The target is a DUF669 domain-containing protein from Aerococcus christensenii.

Target sequence: MATLSELVNKTLENFDPKKDKIATQNNGLPTGQYDVVVNGVAFHVYESGYECISVDLKVIGGDYDGQHEFINWNVDPEYTTKSGEKFSEKYKGLFDKAIRTVLKFACVTEIDINSLNWTDQVELAESLQPAKGKQFVLSVTKEPNKNGKIYPDYEFISYDDEVPF

Starting minibinder: NYVDRNMSREQVERELEEIESQMEQLWNLLSRMFWEGDDDKERKKEIDDLIEDLEVMYDEYQDVYNELQ

A model of the two together, with the target as the first chain:
Amino acid sequence: MATLSELVNKTLENFDPKKDKIATQNNGLPTGQYDVVVNGVAFHVYESGYECISVDLKVIGGDYDGQHEFINWNVDPEYTTKSGEKFSEKYKGLFDKAIRTVLKFACVTEIDINSLNWTDQVELAESLQPAKGKQFVLSVTKEPNKNGKIYPDYEFISYDDEVPF
Amino acid sequence: NYVDRNMSREQVERELEEIESQMEQLWNLLSRMFWEGDDDKERKKEIDDLIEDLEVMYDEYQDVYNELQ
Repeated sequence: MATLSELVNKTLENFDPKKDKIATQNNGLPTGQYDVVVNGVAFHVYESGYECISVDLKVIGGDYDGQHEFINWNVDPEYTTKSGEKFSEKYKGLFDKAIRTVLKFACVTEIDINSLNWTDQVELAESLQPAKGKQFVLSVTKEPNKNGKIYPDYEFISYDDEVPF
Repeated sequence: NYVDRNMSREQVERELEEIESQMEQLWNLLSRMFWEGDDDKERKKEIDDLIEDLEVMYDEYQDVYNELQ
């Protein structure tokens, strides 16, 4: 069993706290707001067996023009981890957050949420394809916790909500 | 076995949230590799191993959380 100290030591193998920013180049965009275009939406299964819907967001303009931010979600209530436990039950916080995030993503990309197909993640990813090419504001918050680790938090903002003018 | 049995329910909750955030970050790194066509199998395995370590730690904290109810 890995201790917290062992996990921190693994982090330090690829992170220099004196040199690297908390939001490193491996973590993508720093805290801020970005105009983005949806470059892609895909269902993907990693070699470990983890399954997700993955979204590729490309920044338009500003200092980070052309950079990509990648977000993923697992919203399958029946997905079972290698240990035989349901993901939606074991990681309820992540699952609940993923559901809300998909719904907000659909709204800012102008997809009728009633058109989403929740049968499985393959069908859901297919029903999210109209998002490709849509633009919105991505708000990124990367707050270090008490241990200095970075936890990206994303919000999706439509242009109608960004400026009241 | 580094879980402090004297932790409050709120402290354990924060540890669970921190582990979840770390796992999300690692899954997002795998997503980057997928979209960029990065086939570095050694790096993918390193990331997967870190996720597994976090899942084990999560299980320990979750057991403590359930005992504190």

All structures and binding outcomes described here are computed, and none has been measured.

## Variant 1: W27F+F34E

On the binder's first helix, W27 lies against target Y50, F87 and L94, and F34 against target A42 and H44. Mutating both gives a large predicted loss relative to the starting design, with no reliable bound arrangement. Either the smaller ring or the new charge could be responsible.

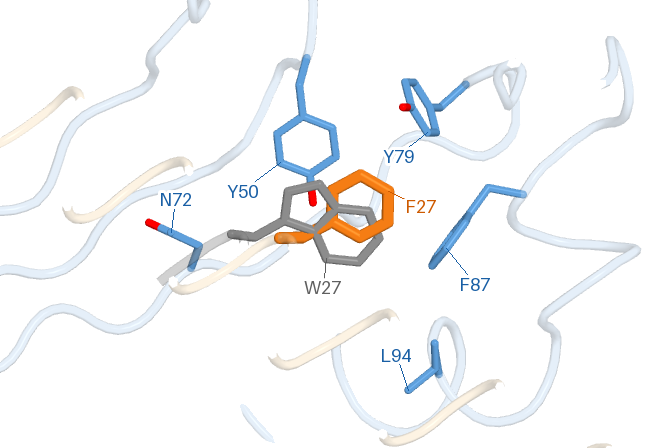
W27F is shown with target Y50, N72, Y79, F87 and L94, with the old side chain gray, the new one orange and target residues blue. Here and below, any dashes link polar atoms that lie close in one sampled model; only those that persist from model to model count as bonds in the text.

## Variant 2: R14Q

Binder R14, in helix 1, holds its positive charge near target K146. Glutamine is computed to be strongly favorable, making this the best design so far. Q14 rests against K146, and the binder shifts. Relief of charge repulsion is the likely reason.

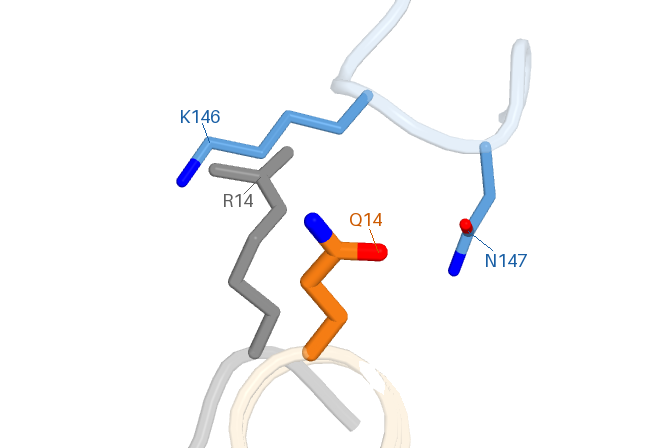
R14Q is shown with target K146 and N147.

## Variant 3: E24G+I47M

Binder E24, in helix 1, touches target L94 and forms a salt bridge with K97, while I47, in helix 2, only grazes target T11. The predicted effect is negative. M47 remains peripheral, but G24 has no stable contact. The lost salt bridge and glycine's poor helix propensity are plausible causes.

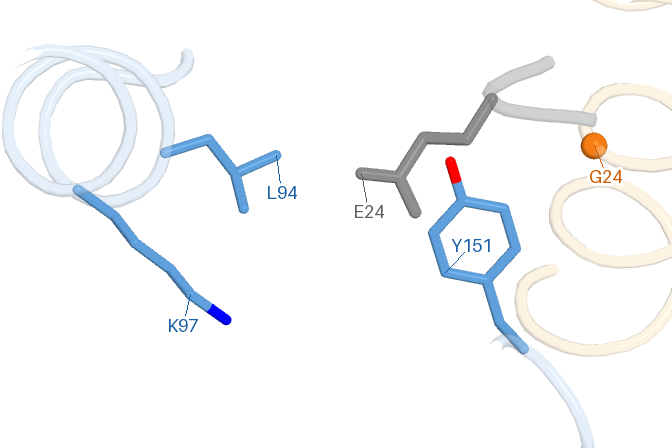
E24G is shown with target L94, K97 and Y151.

## Variant 4: E24D+F34G

This variant shortens the partner of target K97 and removes the ring covering target A42 and H44. It is expected to hurt greatly. The binder can no longer be placed with confidence, so contacts cannot distinguish the two mutations.

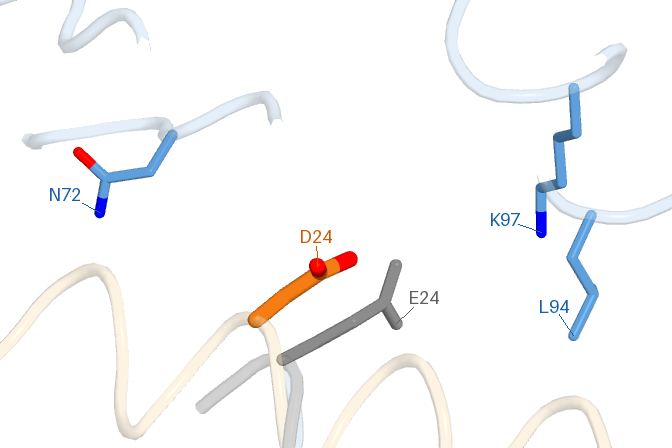
E24D is shown with target N72, L94 and K97.

## Variant 5: E20L+Y58F

Binder E20, in helix 1, touches target L94, and Y58, in helix 2, touches target Y91. The pair is computed to be unfavorable. F58 keeps its partner, but the binder shifts: L20 meets target Y151, which loses hydrogen bonds to binder E18 and Q22. That rearrangement may explain the cost.

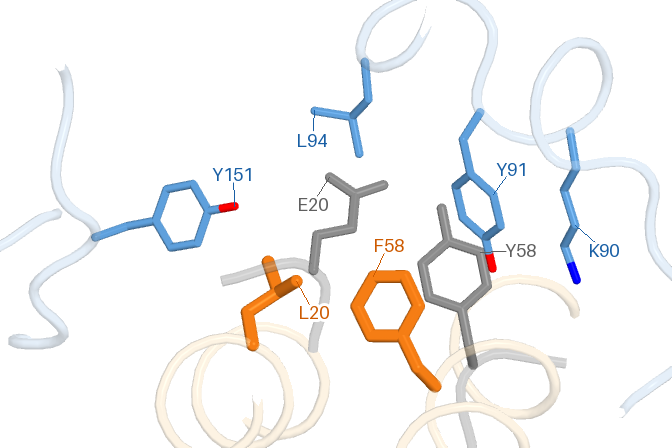
E20L and Y58F are shown with target K90, Y91, L94 and Y151.

## Variant 6: F34S

Here only the ring against target A42 and H44 changes. The result is a large predicted loss, again without a dependable bound structure. All three replacements of F34 suggest that this patch needs a large nonpolar side chain, and this one isolates the effect.

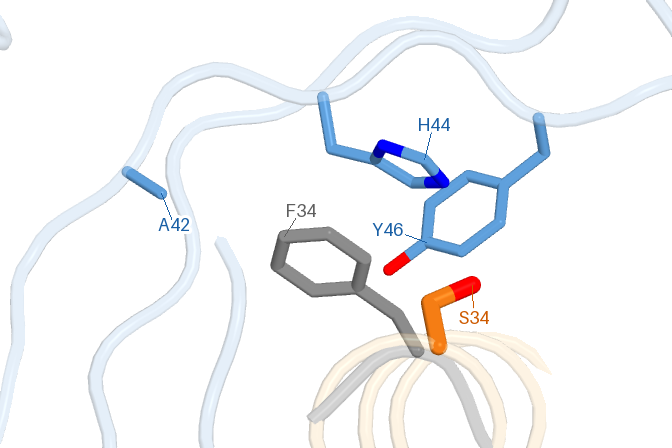
F34S, laid onto the earlier design's pose, is shown with target A42, H44 and Y46.

## Variant 7: L30A+R43I

Binder L30, in helix 1, sits against target Y46, and R43, in helix 2, hydrogen-bonds to the backbone of target T11. The predicted effect is strongly negative. A30 still reaches Y46, I43 has no lasting contact, and the binder moves. Thinner packing, the missing hydrogen bond or both may account for it.

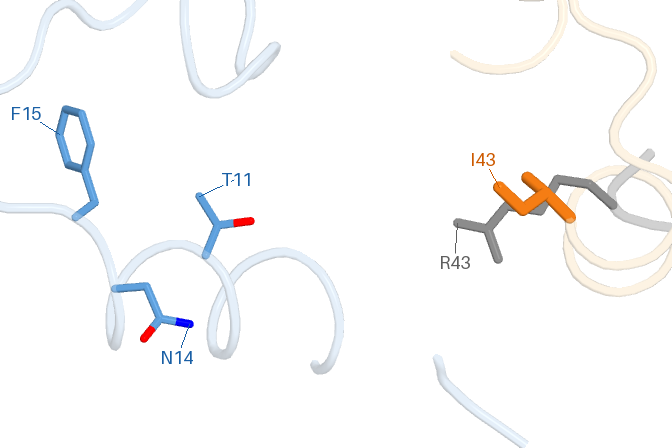
R43I is shown with target T11, N14 and F15.

## Variant 8: Q22D+K44E

Binder Q22, in helix 1, hydrogen-bonds to target S5 and Y151 and touches V8. Binder K44, in helix 2, just brushes target E47. The mutations bring a predicted gain and join R14Q in the best design so far.

D22 trades the S5 bond for a salt bridge with target K149, and E44 hydrogen-bonds to the backbone of E47. Either new interaction could contribute.

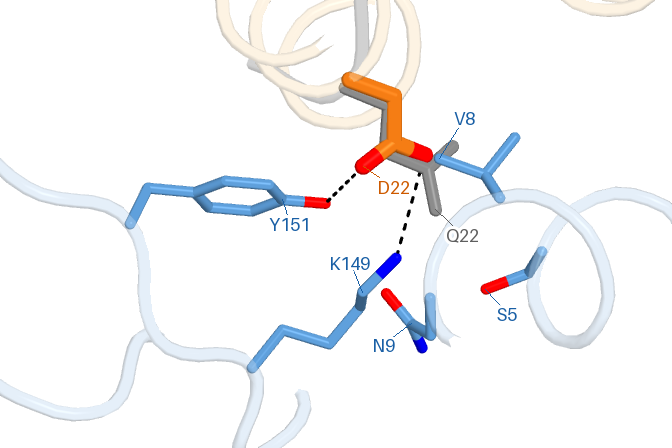
Q22D is shown with target S5, V8, N9, K149 and Y151.

## Variant 9: S21A+S31G

In binder helix 1, S21 touches target Y151, and S31 hydrogen-bonds to target Y46 and S54. The variant is computed to be neutral and is not kept. A21 still meets Y151, and G31 retains a backbone hydrogen bond to Y46, so both hydroxyls appear dispensable.

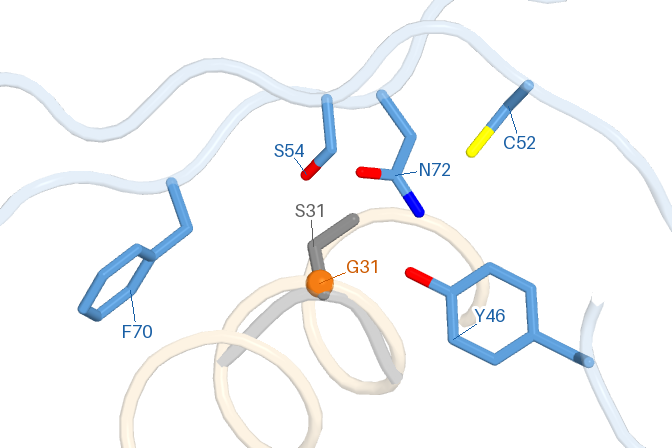
S31G is shown with target Y46, C52, S54, F70 and N72.

## Variant 10: E52R+Y58E

In binder helix 2, E52 forms a salt bridge with target K82, and Y58 leans on target K90 and Y91. These mutations are expected to hurt. R52 puts a like charge beside K82, while E58 touches only Y91. Both the broken ion pair and the lost aromatic surface are reasonable explanations.

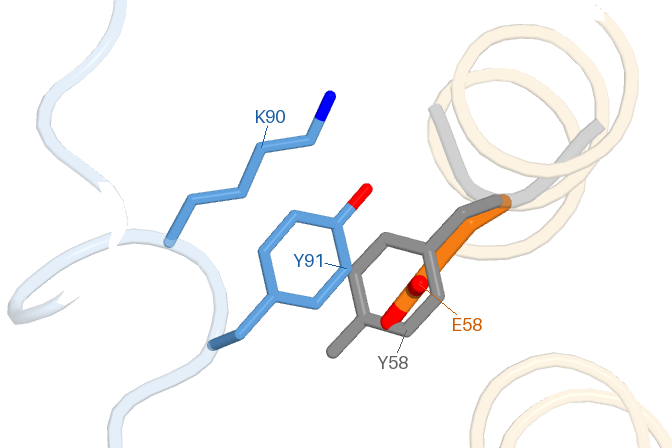
Y58E is shown with target K90 and Y91.

## Variant 11: E18D+D48F

Binder E18, in helix 1, hydrogen-bonds to target N145, N147 and, through its backbone, Y151. Binder D48, in helix 2, touches target S48 and pairs with K82. The predicted effect is positive, and both mutations enter the best design so far.

D18 keeps those hydrogen bonds and adds a salt bridge with target K149. F48 gives up the ion pair but packs against target Y46, S48 and Y50. The shorter acid may fit the loop better, and the ring may suit the tyrosines, but neither is tested alone.

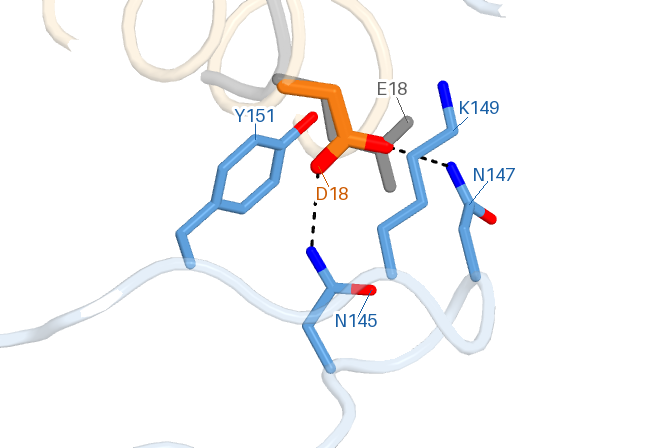
E18D is shown with target N145, N147, K149 and Y151.

## Variant 12: N1G+W35H

The binder's terminal N1 has no stable contact, whereas W35, in helix 1, covers target G40 to A42, S54 to D56, and F70. Predicted binding is essentially unchanged, and the variant is set aside. H35 retains contact with S54, D56 and F70 and hydrogen-bonds to the S54 backbone, which may be enough.

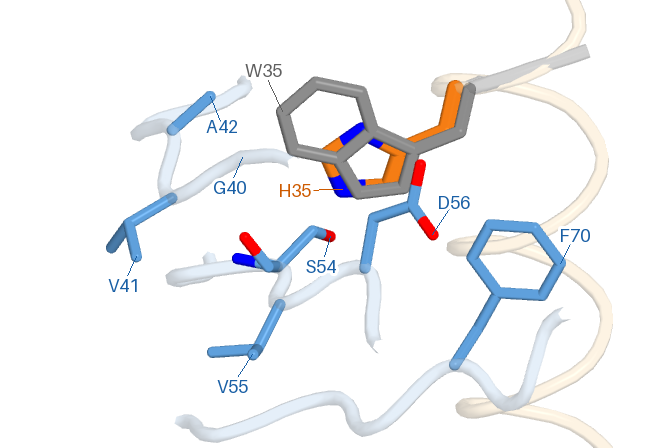
W35H is shown with target G40, V41, A42, S54, V55, D56 and F70.

## Variant 13: R43L+E52D

Binder R43 bonds to the backbone of target T11, and binder E52 now simply touches target K82. The computed effect is neutral, so neither mutation is kept. L43 reaches target K18, and D52 forms a salt bridge with K82. Arginine thus seems replaceable, which points toward L30A in variant 7, although isoleucine and leucine need not behave alike.

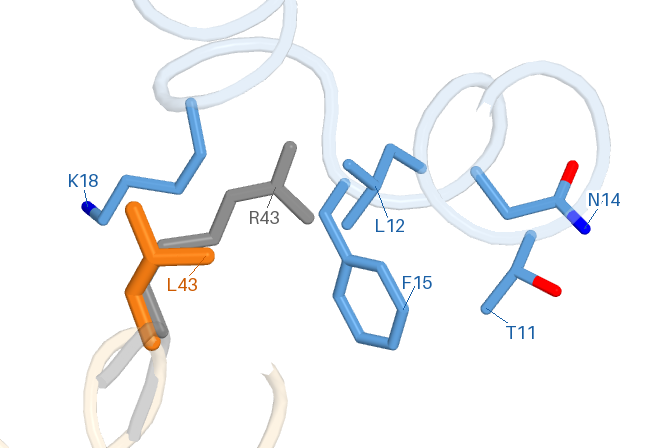
R43L is shown with target T11, L12, N14, F15 and K18.

## Variant 14: W27Y

Binder W27 contacts target Y50, N72, F87 and L94. Tyrosine gives no clear predicted gain or loss, and tryptophan stays. Y27 loses F87 and L94 but keeps Y50 and N72, including its backbone hydrogen bond to N72. A smaller aromatic apparently suffices, consistent with F34E being the main liability in variant 1.

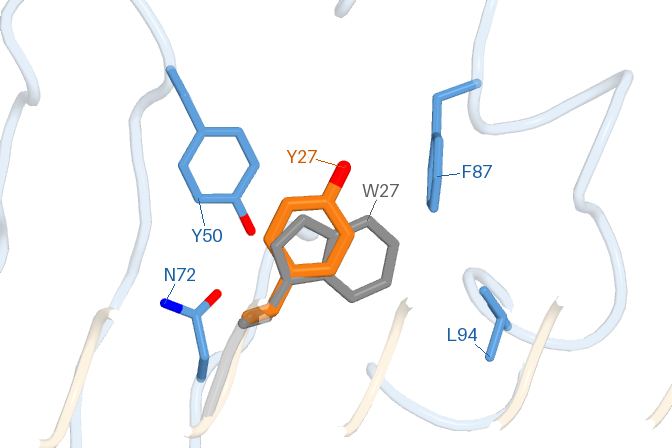
W27Y is shown with target Y50, N72, F87 and L94.

## Variant 15: S21N+D53L

Binder S21 touches target Y151, and D53, in helix 2, touches target L4. The pair is expected neither to help nor to hurt and is not carried forward. Both new residues keep the same partners, suggesting tolerant positions.

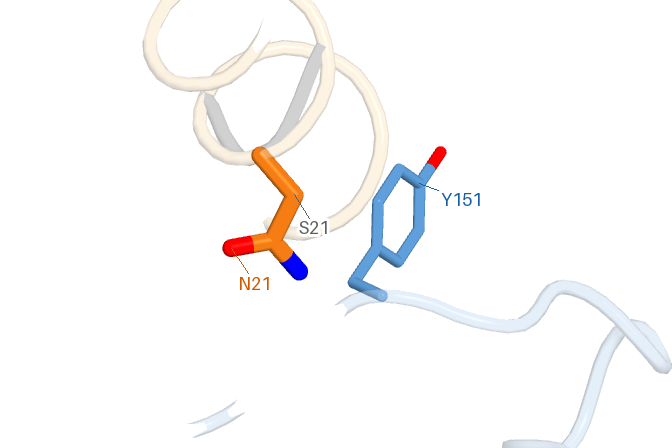
S21N is shown with target Y151.

## Variant 16: E20L

Binder E20, beside target L94, now changes alone. The predicted effect is neutral, and glutamate stays. L20 touches target Y91 as well as L94, to no evident benefit. This casts suspicion on Y58F in variant 5, though the surrounding design has since changed.

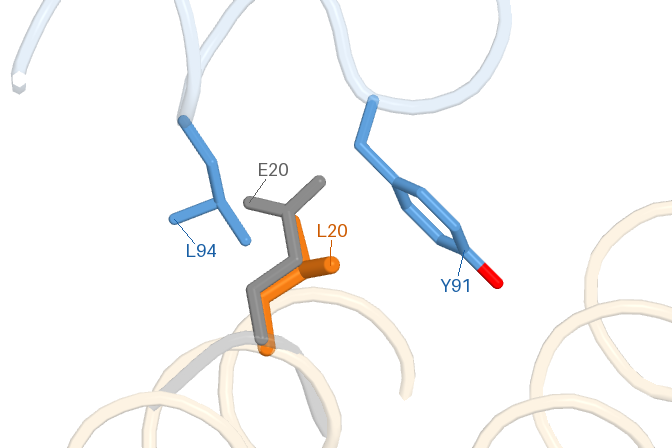
E20L is shown with target Y91 and L94.

## What the predictions favor

The best design overall carries R14Q+E18D+Q22D+K44E+D48F, with a confidently modelled interface and a large predicted gain over the start.

Final sequence: NYVDRNMSREQVEQELEDIESDMEQLWNLLSRMFWEGDDDKEREKEIFDLIEDLEVMYDEYQDVYNELQ

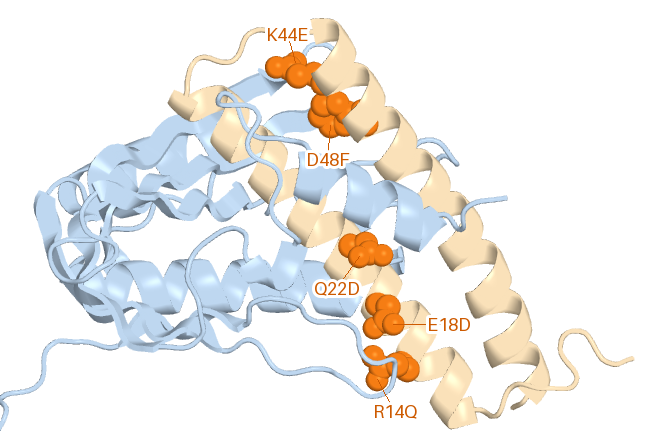
The final complex is shown with the target pale blue, the binder pale orange and the side chains that differ from the start as orange spheres.

The clearest preferences come from single mutations in binder helix 1. The predictions favor a large nonpolar ring at position 34, against target A42 and H44, and a neutral polar residue at 14, beside target K146. Paired mutations support aspartates at binder 18 and 22, near the target's lysine-bearing loop, along with glutamate at 44 and an aromatic at 48, near target Y46 to Y50.

With less certainty, the predictions favor keeping binder E24 paired with target K97, leucine at 30 against target Y46, and tyrosine at 58 against target Y91. Binder positions 27 and 35 make broad contacts yet accept tyrosine and histidine, respectively, and positions 20, 21, 31 and 53 show some latitude. The main things to avoid are a small or charged residue at 34 and a positive charge at 14, and possibly also glycine at 24 and a positive charge at 52, facing target K82.